User: The target is a bacterial protein phosphatase.

Target sequence: MEEKTIQPIAENLWWVIPDKLAGVRKPLAEELPELQTLGVRSIVSVMDDPSNLELYKQANLPHLWLPTKGGTPPSREQVQQLQDFIDAQNNQGNGVAIHCTSGRRRTGTAIAAYLIVSGFTYSDAMEKILSVNPEIDLREAQSKFLQDF

Starting nanobody, numbered sequentially along the chain: EVQLLESGGGEVQPGGSLRLSCAASGFTFSSYVMSWYRQAPGKQREWVSTINRLGWARYAESVKGRFTISRDNAKNTLYLQMSSLRAEDTAVYYCAARDGRKLPPPPYDPSDMDYWGQGTLVTVKP

Computed backbone of the complex, before any changes:
Amino acid sequence: MEEKTIQPIAENLWWVIPDKLAGVRKPLAEELPELQTLGVRSIVSVMDDPSNLELYKQANLPHLWLPTKGGTPPSREQVQQLQDFIDAQNNQGNGVAIHCTSGRRRTGTAIAAYLIVSGFTYSDAMEKILSVNPEIDLREAQSKFLQDF
Amino acid sequence: EVQLLESGGGEVQPGGSLRLSCAASGFTFSSYVMSWYRQAPGKQREWVSTINRLGWARYAESVKGRFTISRDNAKNTLYLQMSSLRAEDTAVYYCAARDGRKLPPPPYDPSDMDYWGQGTLVTVKP
């Protein structure tokens, strides 16, 4: 069995809504063309720093930065910006990938928030996310934000 | 049997206001995402506004700042407060409902709605 130093991004990418909304880890510059081939035509970064924003600009890739400190939820205002961005991109036929560092906790929180404001209960949003990515395990502050929403 | 019954339509002068209501029955109103659509003569039905279960509202660009959607879950009623009305707002207005447990649709697609009302006519005089 061969040990991998980094999971291929095609294997890491997880579509919660096929062709429309996915989570992913932070991409490397050389991985951007593959993401686009897989249907990722726009990107949201929820990292608390501006990593990769210049790469997305140079690739002419529509993107949104919603800085979120690790282990914390986004603000309600950020969820509104997220909803507007995803809906606009999906209306143009563009799939959206949301990433943080690992593509799990902050990414999972943002995706759950989007599902909830789109109509899901907290329980149904988490069921949907876990059915697609069973590795998702939110921090207490993130879960409470979603439950109180 | 599900019912969505719109009311409040009528004739109004340009710049005027109207408040539309939609009385809902036959389903769990509080668990549904509620929308208004409109259809002008000879045109396709178009999305106007949506309010989710939490009271978060979205609006078509053509009505932002002039229309306000709201809901009263205790009364099973959806509202649309329309102000600064223009001739191009003349249409039959429809109440629509989508089960909040369904996957989010492509934004604003009428085919994703589970239930529709009969419509109420709004006429803005020239």

Expert: All structures and binding outcomes here are computed predictions, and none comes from an assay.

User: The binder's P107, in CDR3, rests against the target's D87. What does P107R do?

Expert: Predicted affinity falls sharply, and the starting design remains the baseline. The model cannot place the mutant reliably, so there are no new contacts to read. Arginine might seem a natural partner for aspartate, but proline restricts the backbone, and the loop may depend on that stiffness.

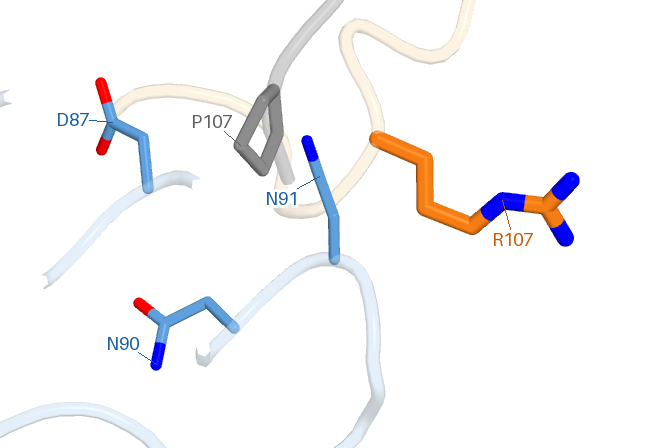
P107R beside target D87, N90 and N91, with the old side chain gray, the new one orange and target residues blue. Dashes in these pictures mark polar contacts in a single prediction; the text follows the consensus of the predictions, so the two can differ.

User: In CDR3, R101 forms a salt bridge with target D124, and P104 lies against target I17 and S118. What about R101S+P104L?

Expert: This design is much less likely to bind, by the model, and is set aside. No dependable binding pose emerges. Serine gives up the positive charge, while leucine may loosen the loop, but the two effects cannot be separated here.

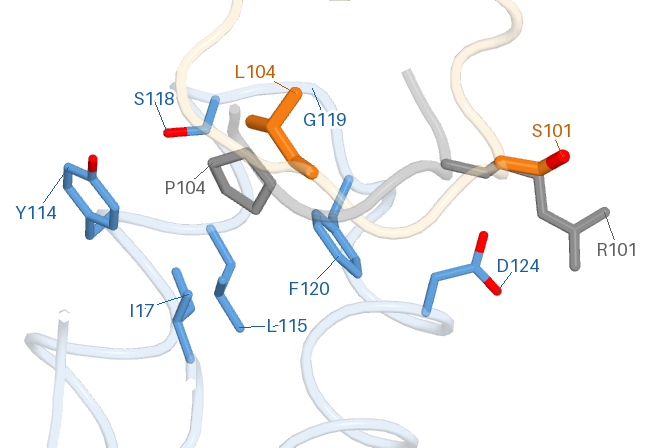
R101S+P104L with nearby target residues, including I17, S118 and D124.

User: The binder's P106 only grazes target K20. How does P106F fare?

Expert: It ranks about the same, so the baseline stays. The phenylalanine meets target N91, while the binder's P104 loses contact with target I17. The gain and loss may offset each other, and this proline appears replaceable.

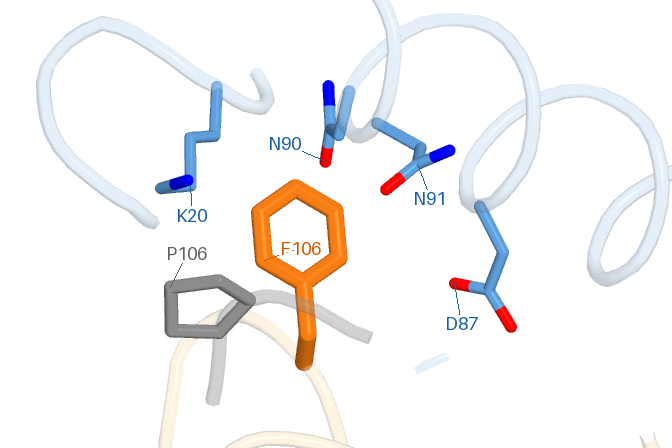
P106F near target K20, D87, N90 and N91.

User: What if the binder's R101, salt-bridged to target D124, is changed alone, as R101K?

Expert: Predicted affinity rises, and R101K joins the baseline. The lysine only brushes target F120 and D124, and the binder's L103 loses its contact with target K128. The positive charge is preserved, but the contacts do not explain the improvement.

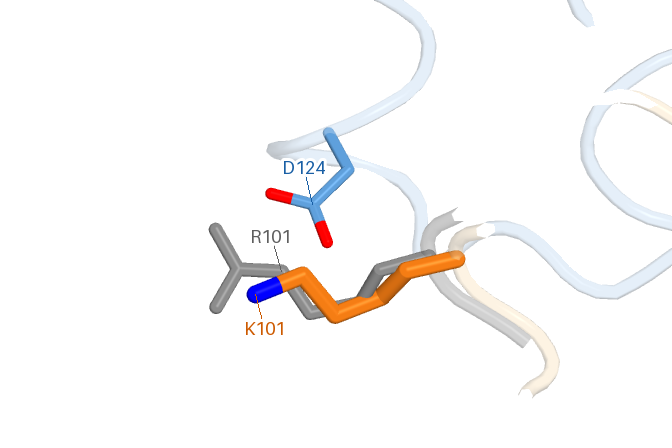
R101K beside target D124.

User: The binder's L103 now sits against target I17 and F120. Does L103I matter?

Expert: The mutation is predicted to be harmless but brings no gain, so leucine stays. Isoleucine keeps both contacts and adds target K128. This largely hydrophobic patch seems to accept either branching pattern.

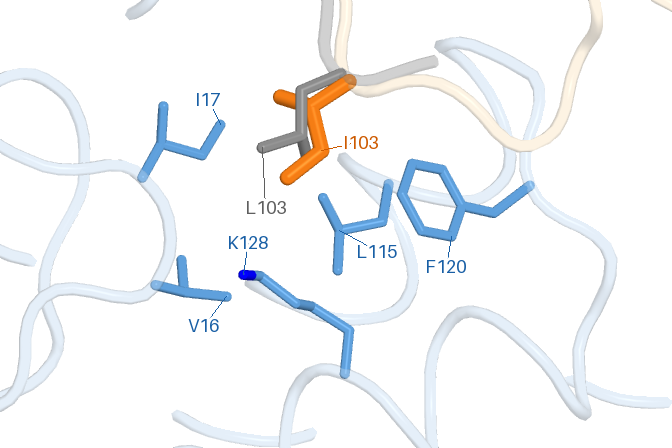
L103I among target V16, I17, L115, F120 and K128.

User: The binder's K101 has just a light touch on target F120 and D124. What happens with K101N?

Expert: The design ranks lower, and lysine is retained. Asparagine lies against target D124 and hydrogen-bonds to it, so closer contact is evidently not enough. A long, positive side chain may suit this acidic neighbor better than a short, neutral one, though charge cannot explain lysine's edge over arginine.

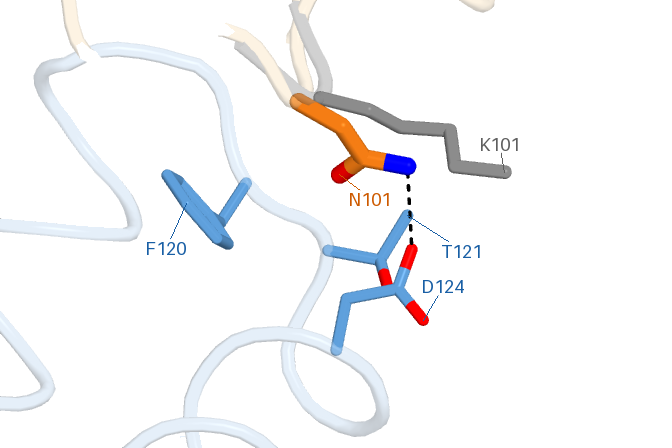
K101N with target F120, T121 and D124.

User: N52, in CDR2, touches target V117 and hydrogen-bonds to its backbone, while D112, in CDR3, has no lasting target contact. How does N52V+D112Y compare?

Expert: Predicted affinity is higher, and both mutations enter the baseline. V52 settles against target S118 and G119, while Y112 also stays off the target. Elsewhere, the binder's W56 gains a hydrogen bond to target Q83, its R53 loses one to the backbone of target F120, and its P107 leaves target N91. A compact nonpolar valine may fit well against this stretch of backbone, but the tyrosine could act indirectly, so neither gets sole credit.

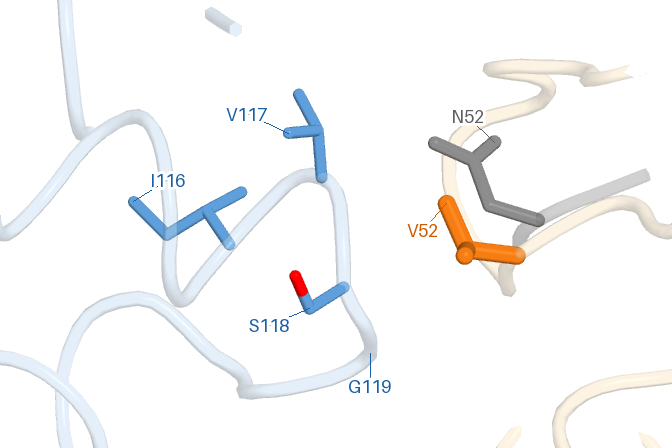
N52V beside target I116, V117, S118 and G119.

User: V33, in CDR1, skims target S118 and G119. R58, in CDR2, contacts target Q83 and forms salt bridges with D84 and D87. What does V33S+R58Y do?

Expert: The pair is predicted to be very harmful and is not kept. The model finds no convincing arrangement for the complex. Tyrosine cannot replace arginine's charge beside two aspartates on the target helix, which is a plausible cause, although V33S may contribute.

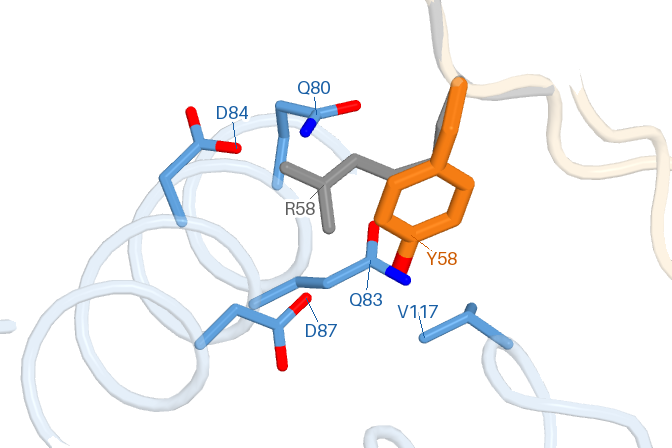
R58Y laid onto the earlier design's pose, near target Q83, D84 and D87.

User: The binder's G100 makes glancing contact with target G119 and F120. What about G100H?

Expert: Predicted affinity is essentially unchanged, and glycine stays. Histidine presses against both target residues and hydrogen-bonds to target D124. There seems to be room for a side chain, but the new contacts may only repay the cost of accommodating it.

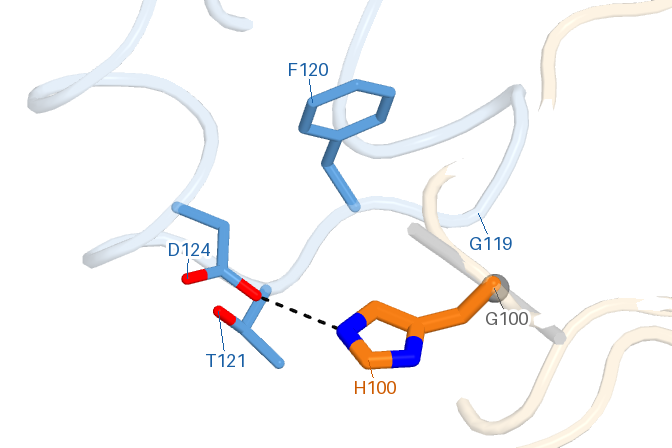
G100H with target G119, F120, T121 and D124.

User: And R58Y+G100V? It replaces the arginine paired with target D84 and D87, and the glycine next to target G119 and F120.

Expert: That design ranks far lower, leaving the baseline as it is. Its placement on the target is uncertain. Both designs containing R58Y fare badly, and position 100 tolerates histidine, which points toward the lost salt bridges. Still, R58Y is not seen alone, and a branched valine could strain the loop.

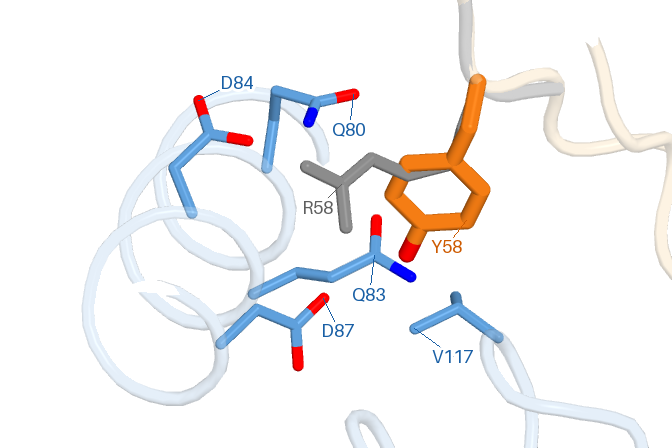
R58Y superimposed on the earlier design's pose, with target Q80, Q83, D84, D87 and V117.

User: In CDR2, V52 lies against target S118 and G119, and R53 against target T121. What comes of V52Y+R53L?

Expert: By the model, the nanobody becomes far less likely to bind, so neither mutation is carried forward. There is no trustworthy pose to inspect. Tyrosine may be too bulky for the space valine occupies, though the loss of arginine could also matter.

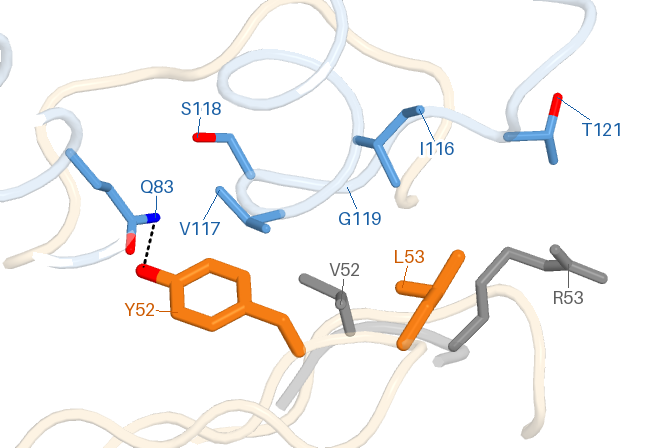
V52Y+R53L near target V117, S118, G119 and T121.

User: In CDR3, P105 has no consistent target contact, and P106 just reaches target N91. How does P105M+P106L do?

Expert: Together they are predicted to be helpful, and the baseline takes both. M105 nestles against target P18 and K20, and its backbone hydrogen-bonds to K20. L106 makes no lasting contact. Methionine's flexible reach probably extends the interface, but its contribution is not isolated from that of P106L.

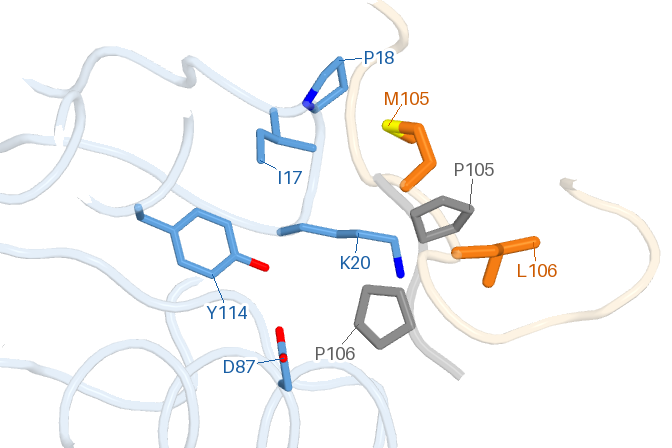
P105M+P106L with target I17, P18, K20, D87 and Y114.

User: The binder's Y108 leans on target D87 and hydrogen-bonds to it. What is the effect of Y108L?

Expert: Predicted affinity falls, so tyrosine remains. Leucine holds no steady contact with the target. It is shorter and has no hydroxyl, which probably leaves it unable to engage the aspartate.

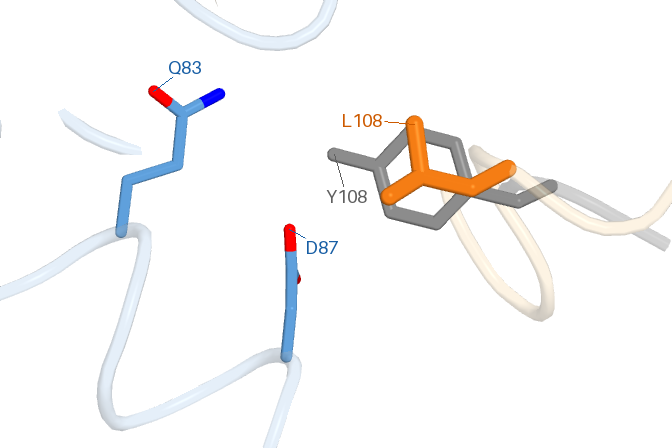
Y108L beside target Q83 and D87.

User: The binder's P104 contacts target I17 and S118, while its M105 contacts target P18 and K20, with a backbone hydrogen bond to the latter. What about P104Q+M105E?

Expert: Predicted affinity is much lower, and the baseline holds. Q104 has no stable contact, and E105 scarcely reaches target K20 despite the opposite charges. The binder's V52 also loses target S118, and its Y108 loses the hydrogen bond to target D87. Two polar replacements probably undo nonpolar packing that positions the loop, though their shares are unknown.

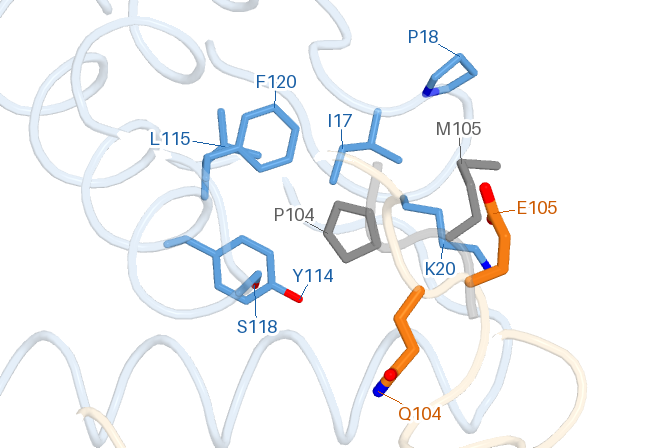
P104Q+M105E near target I17, P18, K20 and S118.

User: The binder's R53 rests on target T121. How does R53N rank?

Expert: About level with the baseline, which keeps arginine. Asparagine makes no persistent target contact, suggesting that the touch on T121 contributes little. That also casts more suspicion on V52Y in V52Y+R53L, although leucine need not behave like asparagine.

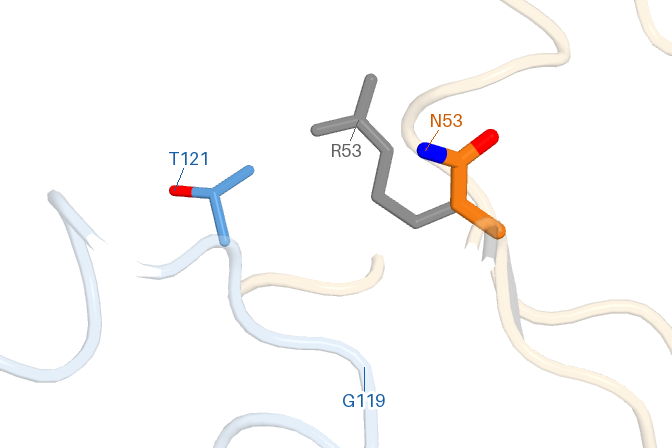
R53N beside target G119 and T121.

User: W56, in CDR2, contacts target V79, Q80, V117 and F149, and hydrogen-bonds to Q83. What does W56M do?

Expert: It is predicted to be strongly harmful, so tryptophan stays. Methionine keeps only target V117 and F149. Elsewhere, the binder's P104 gains target Y114 and its R53 loses target T121. The broad indole ring apparently spans this site and donates a hydrogen bond in a way that a slender methionine cannot.

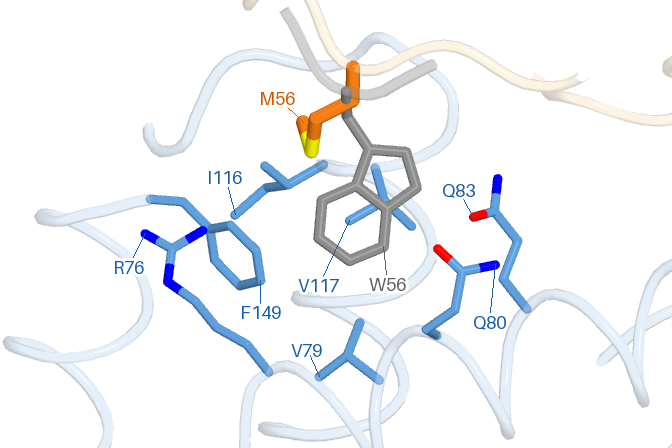
W56M among target V79, Q80, Q83, V117 and F149.

User: Which design ranks highest overall?

Expert: The one carrying N52V+R101K+P105M+P106L+D112Y. Its predicted affinity is far higher than that of the starting design, and its interface is modelled with confidence.

Its sequence: EVQLLESGGGEVQPGGSLRLSCAASGFTFSSYVMSWYRQAPGKQREWVSTIVRLGWARYAESVKGRFTISRDNAKNTLYLQMSSLRAEDTAVYYCAARDGKKLPMLPYDPSYMDYWGQGTLVTVKP

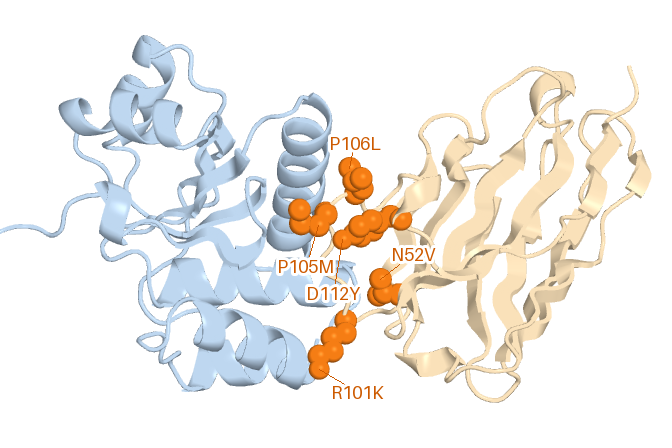
The whole final complex, with the target pale blue, the binder pale orange and side chains that differ from the start as orange spheres.

User: What does this target want from a binder?

Expert: In CDR2, the predictions favor tryptophan at 56, spanning target V79, Q80, V117 and F149 and hydrogen-bonding to Q83. They also appear to favor arginine at 58, facing target D84 and D87, and a compact residue such as valine at 52, against target S118 and G119. Those two preferences rest on paired mutations.

In CDR3, they favor lysine at 101 near target D124, proline at 107, and tyrosine at 108 to hydrogen-bond with target D87. Paired mutations also support proline at 104 and methionine at 105, along target I17, P18 and K20. Binder positions 53, 100, 103 and 106 each accept a replacement with little predicted change.

The predictions argue against trading the ring at binder position 56 or 108 for a smaller nonpolar side chain, placing a short neutral residue at 101, or putting arginine at 107. With less certainty, they disfavor bulk at 52, loss of charge at 58, and polar residues at 104 and 105. An added contact or hydrogen bond does not by itself mean higher predicted affinity.